Student: The target is a hotdog fold thioesterase from Actinomycetes: MNLPDIAGLPAELGITDLYAEPGLARASLTVAPKHLAPIGRLHAGTSVTLADTVCGYGCLASLPDGATGFATSTITSHHVSTAEVGDSLAVEARLVHGGRTTQLWEAGVHRTSDGKLVTTVRVLQQLLYPR

The starting nanobody, numbered sequentially, is: QVQLQESGGGLVQAGSSLRLACAATGSISDFDSVGWYRQAPGKQRGMVAIIFRRGWAVYADSVKGRFTISRDNAKNTVYLQMNSLKPEDTATYYCHAYWYDESDETGEQYDYWGQGTQVTVSS

Backbone model:
Amino acid sequence: MNLPDIAGLPAELGITDLYAEPGLARASLTVAPKHLAPIGRLHAGTSVTLADTVCGYGCLASLPDGATGFATSTITSHHVSTAEVGDSLAVEARLVHGGRTTQLWEAGVHRTSDGKLVTTVRVLQQLLYPR
Amino acid sequence: QVQLQESGGGLVQAGSSLRLACAATGSISDFDSVGWYRQAPGKQRGMVAIIFRRGWAVYADSVKGRFTISRDNAKNTVYLQMNSLKPEDTATYYCHAYWYDESDETGEQYDYWGQGTQVTVSS
């Protein structure tokens, strides 16, 4: 399975160390000022984009025969901590359910300065098949 | 109630190996992360290695390829194998454990620090 290079919004955020295999995916992000909300806390969208990207690459690595891609239908997130500029975010995503037409993934975003959970995410993808 | 006790520090020459151990009074399989952090005098505490619940290990760039973190659930201990030690690795090494309690609807977070063990690497 050829995984696409990081581009678009994930590239603009600076997602690094991307790894994916069937059922599992990982990546990292170093927090910079551009990742913050106006009030100075980590923007919730930063952690959601990071987690969703990693789940998407996991999904691509886990496509059943005949599937050519996916579309994300649902993202659910809970945000429990922030992270400061200079800290790193470590993300691991796991396949929860892999069907012929859907995949359900979960991901945890942790900050490495003290290992604490920043955000937990579940992502449901609809798999795409050619005619 | 959870206590972490580090051991295995000491004075060694550059190029030597050491193995740090972090023994916990609670089950280490219950933690979302267990990690090693280090602090040299006059510097901020920095991450060395973290092992997550499912076995994923993350390392600081400065120790990749030389240090290995591992977990022994039967002994309730997390280890840091430190090979090819350098004078720059001299620091107090702290064990840290973190748990996010999803069973409590409030989402309580718990973290615990050990007292530290000194590693000194002479040139």
């Amino acid at each position: 399975m050829n995984l696409p290079d990081i581009a678009g919004l994930p590239a603009e955020l600076g997602i690094t160390d991307l790894y994916a295999e069937p059922g599992l995916a990982r990546a990292s992000l170093t927090v910079a000022p551009k990742h913050l909300a106006p009030i100075g806390r980590l923007h919730a969208g930063t952690s959601v984009t990071l987690a969703d990207t990693v789940c998407g690459y996991g999904c691509l690595a886990s496509l059943p025969d005949g599937a050519t891609g996916f579309a994300t239908s649902t993202i659910t997130s809970h945000h429990v901590s922030t992270a400061e500029v200079g800290d790193s975010l470590a993300v691991e995503a796991r396949l929860v359910h892999g069907g012929r037409t859907t995949q359900l993934w979960e991901a945890g975003v942790h900050r490495t300065s003290d290992g604490k959970l920043v955000t937990t995410v579940r992502v449901l993808q609809q798999l795409l098949y050619p005619r | 109630q959870v206590q972490l006790q580090e051991s295995g520090g000491g004075l060694v020459q550059a190029g030597s190996s050491l193995r740090l151990a972090c023994a916990a009074t609670g089950s280490i399989s219950d933690f979302d992360s267990v990690g090693w952090y280090r602090q040299a005098p006059g510097k901020q505490r920095g991450m060395v290695a973290i092992i997550f619940r499912r076995g994923w290990a993350v390392y600081a760039d400065s120790v990749k390829g030389r240090f290995t973190i591992s977990r022994d659930n039967a002994k309730n201990t997390v280890y840091l194998q430190m090979n090819s030690l350098k004078p720059e690795d001299t620091a107090t090494y702290y064990c840290h454990a973190y748990w996010y309690d999803e069973s409590d609807e409030t989402g309580e977070q718990y973290d615990y620090w050990g007292q530290g063990t000194q590693v000194t690497v002479s040139s």

Tutor: Every structure and effect here comes from comparing computed predictions, not from measurement.

Student: How does p.Ser33Ala/p.Arg54Gly affect binding?

Tutor: Predicted binding suffers greatly, and no reliable complex emerges. In the starting nanobody, which remains the reference, Ser33 hydrogen-bonds to the target's Gly115 backbone and Arg54 forms a salt bridge with target Glu106. Neither replacement side chain can do that, and either loss may matter.

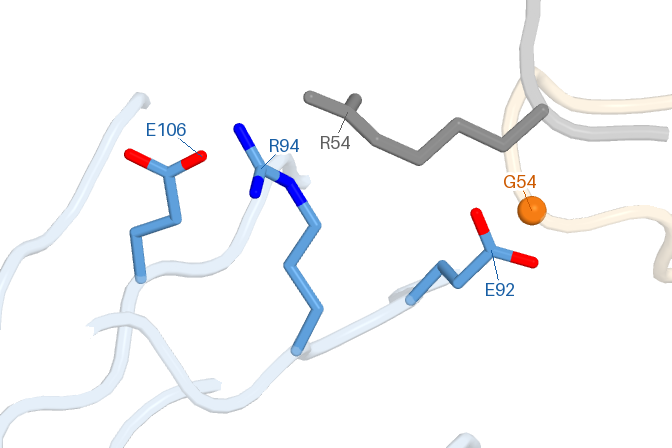
The p.Arg54Gly site by target Glu92, Arg94 and Glu106, with the old side chain gray, the new orange and the target blue. These views use one predicted model apiece and draw its polar contacts as dashes; a bond that most other predictions lack is treated as absent in the text.

Student: Does p.Asp32Glu help or hurt?

Tutor: It is predicted to hurt. The longer side chain rests against target His110, which aspartate only grazes, but binder Phe52 loses contact with target Ala90. The extra reach may disturb neighboring packing.

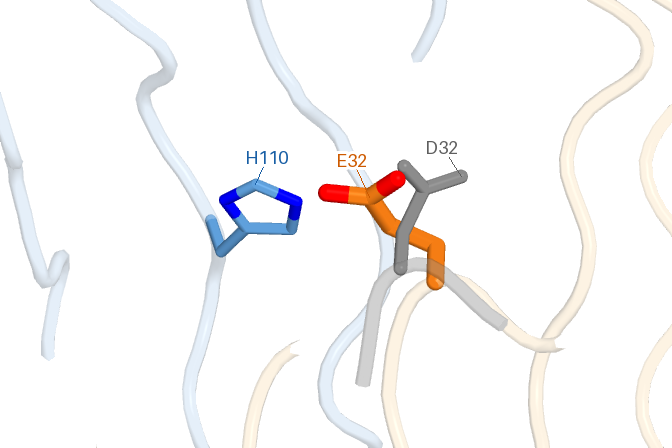
p.Asp32Glu beside target His110.

Student: Does p.Arg54Tyr lose affinity?

Tutor: No, it gains predicted affinity and becomes the reference. Arginine pairs with target Glu106 but sits near the target's positive Arg94. Tyrosine hydrogen-bonds to Glu106 without that repulsion and packs against target Leu24, Glu92 and Arg94, which probably explains the gain. The backbone of binder residues 53 to 55 also gains hydrogen bonds to Glu92.

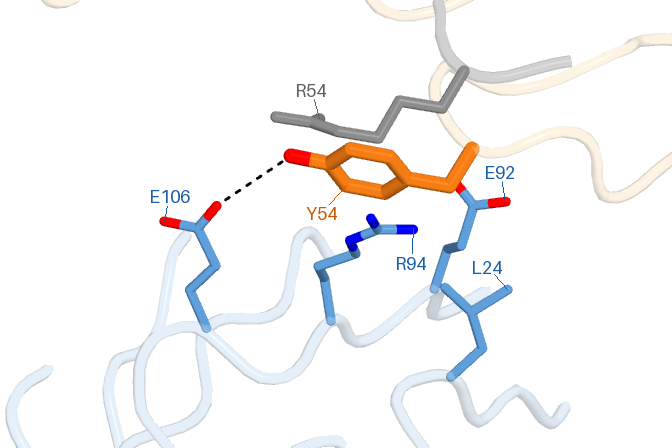
p.Arg54Tyr among target Leu24, Glu92, Arg94 and Glu106.

Student: Is p.Trp56Asp an upgrade?

Tutor: No, it is a large predicted downgrade. In CDR2, tryptophan covers target Arg26, Ala27, Ala90 and Val91. Aspartate gains a salt bridge with Arg26, but abandons the other three and brings negative charge near target Glu92. Broad coverage seems worth more than the ion pair.

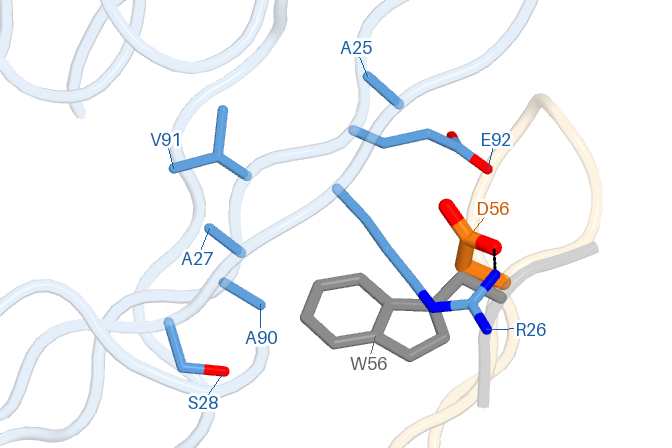
p.Trp56Asp near target Arg26, Ala90, Val91 and Glu92.

Student: What is the effect of p.Ser33Thr/p.Tyr100Glu?

Tutor: Modelled binding suffers. Threonine keeps the hydrogen bond to target Gly115 and adds contact with target His110. Glutamate, though, scarcely reaches the hydrophobic patch of target Val80 and Leu117 that tyrosine covers. That is the likelier cause, though neither mutation appears alone.

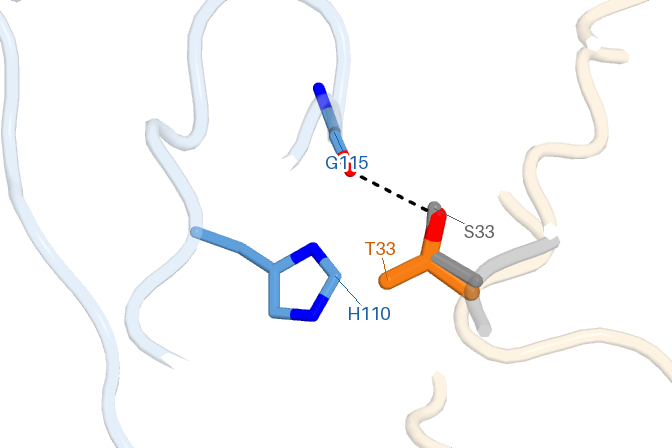
p.Ser33Thr beside target His110 and Gly115.

Student: Does p.Tyr54Met/p.Tyr98Leu help or hurt?

Tutor: It hurts, by prediction. Methionine preserves the packing at 54 but drops the hydrogen bond to target Glu106. Leucine keeps contact with target Lys116 and Leu117, but loses target His110 and the hydrogen bond to Leu117's backbone. Either mutation could be responsible.

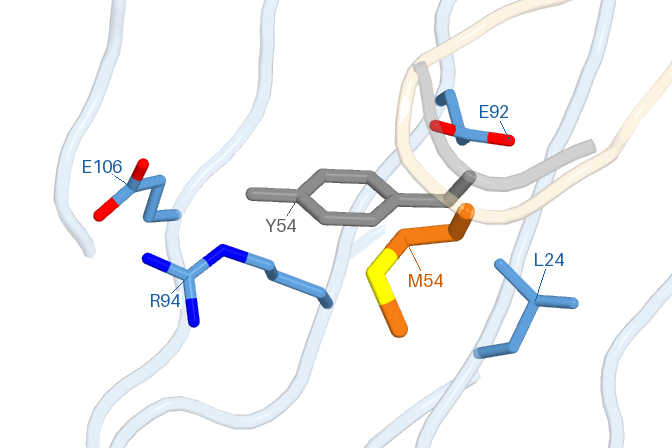
p.Tyr54Met among target Leu24, Glu92, Arg94 and Glu106.

Student: Does p.Glu102Ser cost affinity?

Tutor: No, predicted affinity is about the same, and the reference keeps glutamate. Neither residue makes lasting contact with the target from this CDR3 position.

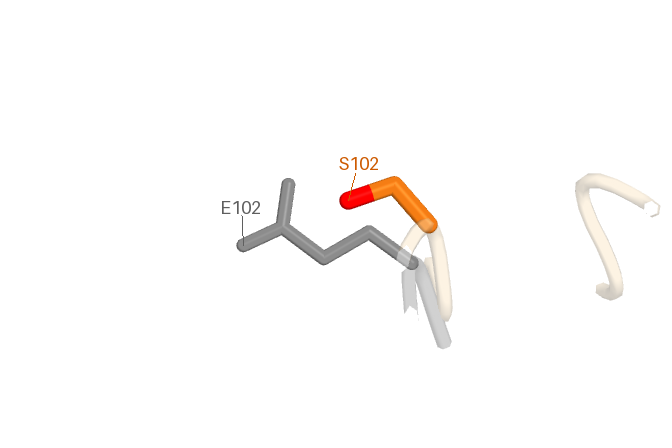
p.Glu102Ser, with no target residue close enough to draw.

Student: Does p.Val58Tyr/p.Tyr98Gln improve on the reference?

Tutor: Yes, it is a predicted upgrade and the new reference. Tyr58 lies against target Thr112, which valine hardly reaches. Gln98 trades tyrosine's contacts with target His110, Lys116 and Leu117 for a hydrogen bond to His110. Binder Tyr100 also gains target Thr120, while binder Asp111 loses its salt bridge with Lys116. The credit cannot be divided between the mutations.

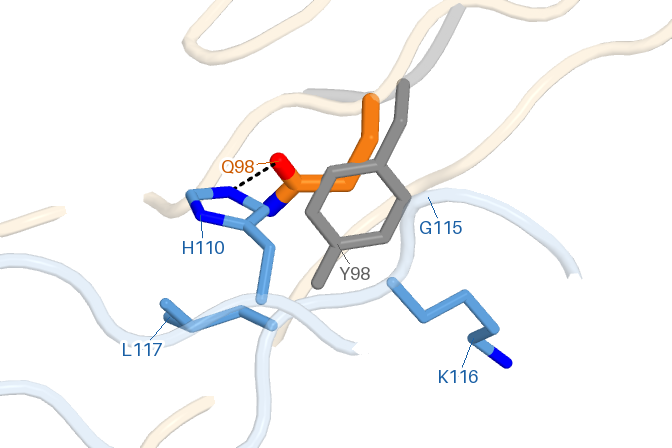
p.Tyr98Gln near target His110, Lys116 and Leu117.

Student: How would you characterise p.Phe31Met/p.Asp32Thr?

Tutor: It is strongly unfavorable for predicted binding. Before and after, position 31 has no stable target contact and position 32 only brushes target His110. Elsewhere, binder Tyr54 loses target Leu24 and a hydrogen bond to target Arg94, and binder Gln98 loses its bond to His110. The effect may be indirect, through the shape of CDR1.

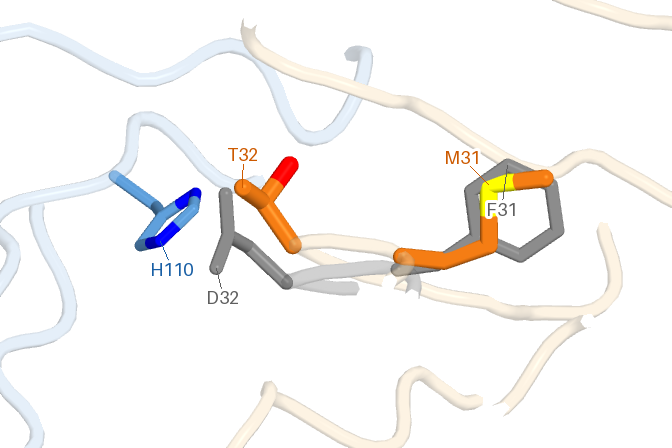
p.Phe31Met/p.Asp32Thr, with target His110.

Student: Is p.Tyr54Ile/p.Tyr58Val a help or a hindrance?

Tutor: A severe hindrance in the prediction, which finds no dependable complex. Isoleucine cannot supply Tyr54's hydrogen bonds to target Arg94 and Glu106, and valine removes the ring resting on target Thr112. Earlier references tolerate Val58, so I suspect position 54 more.

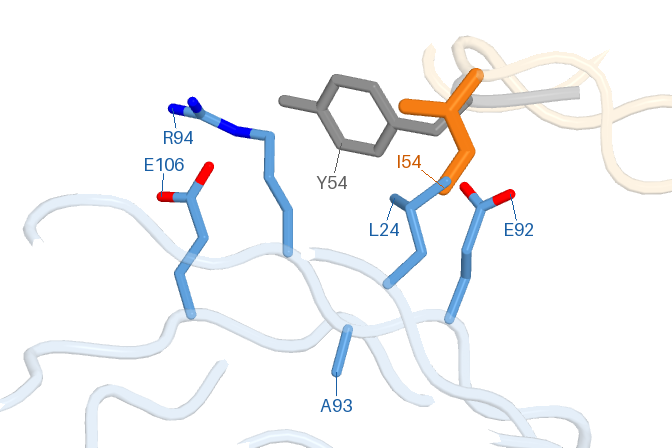
p.Tyr54Ile laid onto the reference's pose, by target Leu24, Glu92, Arg94 and Glu106.

Student: Does p.Trp56Asp/p.Gly107Ile lose affinity?

Tutor: Yes, predicted affinity falls sharply, and the binder's placement becomes uncertain. Binder Gly107 only skims target Val80, whereas Trp56 covers a broad patch. Aspartate at 56 is already very damaging alone, so isoleucine's contribution is unknown.

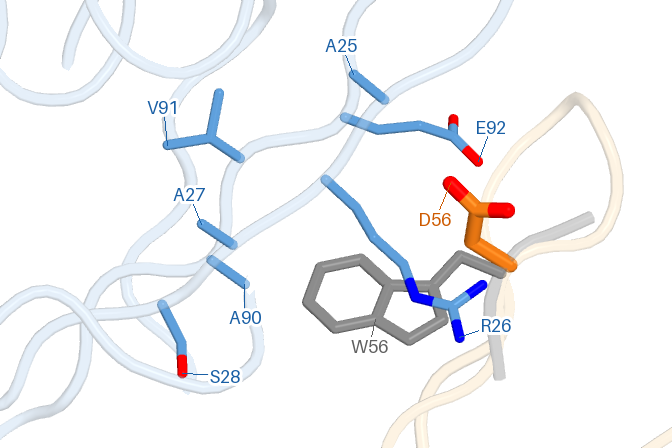
p.Trp56Asp laid onto the reference's pose, near target Arg26, Ala90, Val91 and Glu92.

Student: Is p.His96Arg/p.Asp111Tyr an upgrade?

Tutor: No, it is a modelled downgrade. Arginine keeps histidine's hydrogen bond to the target's Asp114 backbone, but packs against Asp114 instead of target Gly115. Tyrosine touches target Lys116 as aspartate does, without the complementary charge, and binder Tyr100 loses target Thr120. These modest shifts give no clear explanation.

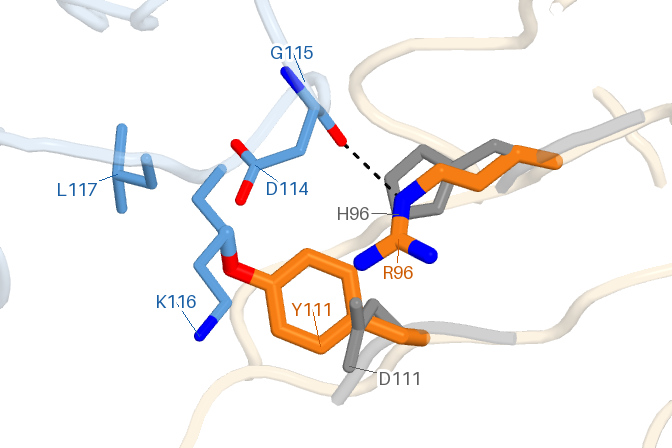
p.His96Arg/p.Asp111Tyr along target Asp114 to Leu117.

Student: What does p.Ile50Glu/p.Glu102Asp do to binding?

Tutor: Predicted binding suffers badly, with no trustworthy arrangement. Binder Ile50 sits against target Thr112, and glutamate probably puts a charge where nonpolar packing is needed. Binder Glu102 lies near the target's negative Glu106, and aspartate keeps that like charge. Their separate effects are unresolved.

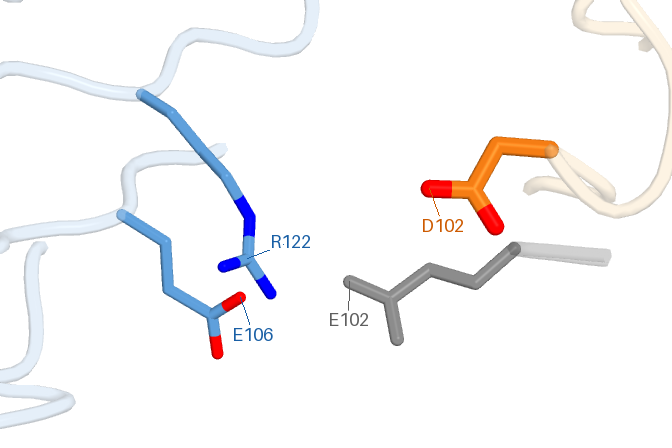
p.Glu102Asp laid onto the reference's pose, near target Glu106 and Arg122.

Student: Does p.Asp32Thr alone help or hurt?

Tutor: It is predicted to hurt greatly, so the mutation at 31 is not needed for a large drop. Both residues merely graze target His110, yet binder Tyr54 again loses target Leu24. With glutamate also unfavorable, aspartate may support the loop's shape, though the contacts do not establish that.

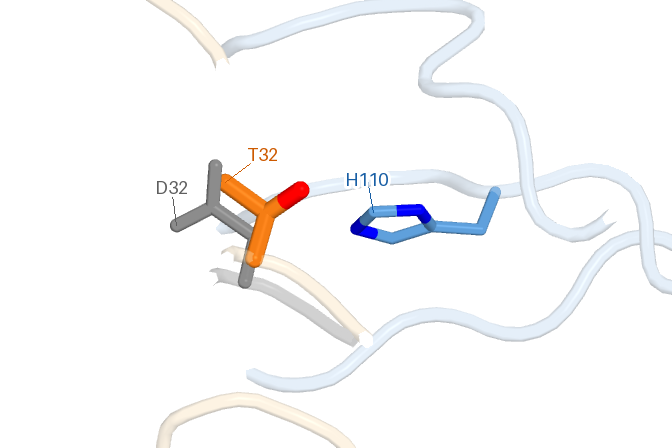
p.Asp32Thr beside target His110.

Student: Does p.Asp30Ser/p.Thr106Ser give up affinity?

Tutor: No, it gains computed affinity and becomes the reference. Neither binder position touches the target consistently, before or after, so their contacts do not explain the gain.

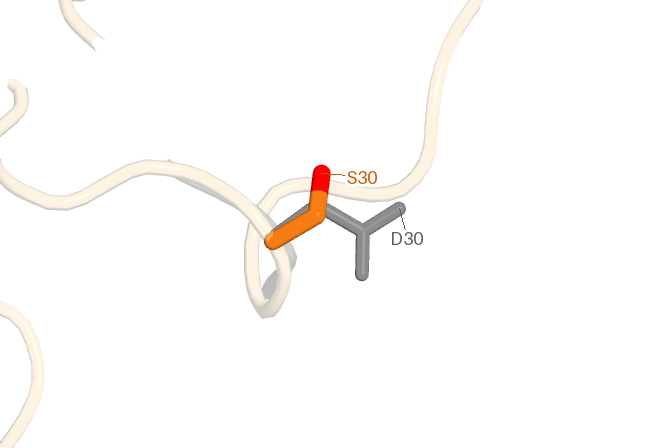
p.Asp30Ser, with no target residue close enough to draw.

Student: Is p.Gln109Met a step up?

Tutor: No, it is a large predicted step down. Glutamine lies against target Lys116 and Leu117 and hydrogen-bonds to Leu117's backbone. Methionine packs against Leu117 and target Val80, but loses that bond and the Lys116 contact. Although binder Asp111 regains its salt bridge with Lys116, the polar amide seems to matter more.

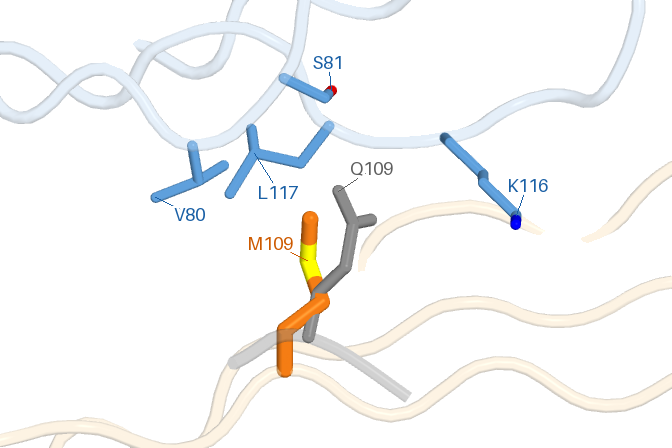
p.Gln109Met among target Val80, Lys116 and Leu117.

Student: What is the effect of p.Tyr54Val/p.Glu102Arg?

Tutor: Predicted binding suffers heavily, and no convincing complex forms. Valine lacks Tyr54's reach and hydroxyl. In this reference binder Glu102 hydrogen-bonds to target Thr120, and arginine changes both its length and its charge. Either could contribute.

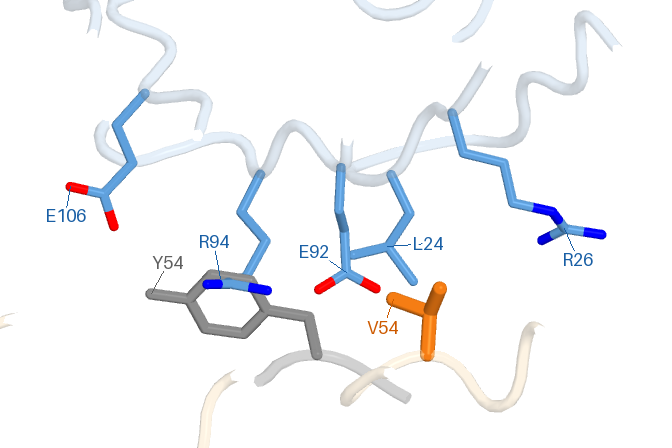
p.Tyr54Val laid onto the reference's pose, by target Leu24, Glu92, Arg94 and Glu106.

Student: Which design is best overall?

Tutor: The one carrying p.Asp30Ser/p.Arg54Tyr/p.Val58Tyr/p.Tyr98Gln/p.Thr106Ser. It has a confidently modelled interface and is predicted to bind far better than the start.

Its sequence is: QVQLQESGGGLVQAGSSLRLACAATGSISSFDSVGWYRQAPGKQRGMVAIIFRYGWAYYADSVKGRFTISRDNAKNTVYLQMNSLKPEDTATYYCHAQWYDESDESGEQYDYWGQGTQVTVSS

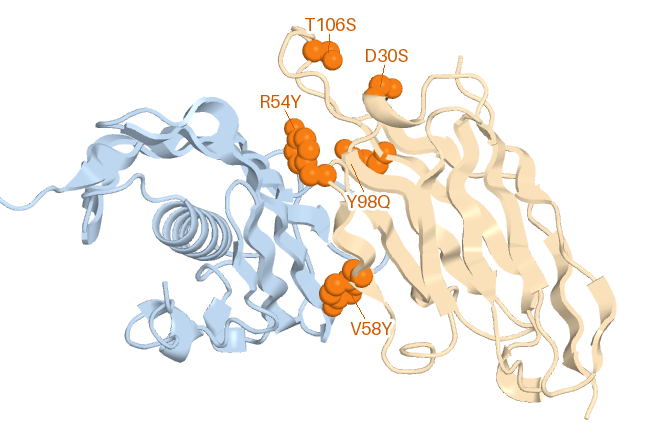
The final complex, with the target pale blue, the binder pale orange and side chains that differ from the start as orange spheres.

Student: What does this target want from a binder?

Tutor: The predictions favor aromatic CDR2 residues against the target's strands. Binder Tyr54 combines packing with hydrogen bonds to target Arg94 and Glu106. Trp56 covers target Arg26 and Ala90 to Glu92, Phe52 packs alongside, and the CDR2 backbone bonds to Glu92.

The target's loop from Thr112 to Leu117 is held in two ways. Binder Met47, Ile50 and Tyr58 pack against Thr112, while Ser33, Tyr37, His96 and Gln109 hydrogen-bond to the loop's backbone. Nearby, binder Tyr100 covers target Val80 and Leu117, and binder Gln98 bonds to target His110.

In the binder, the predictions favor keeping Asp32, despite its scant contact, and argue against aspartate at 56 or methionine at 109. On the weaker evidence of paired mutations, they also disfavor acids at 50 and 100, and small or aliphatic residues at 54.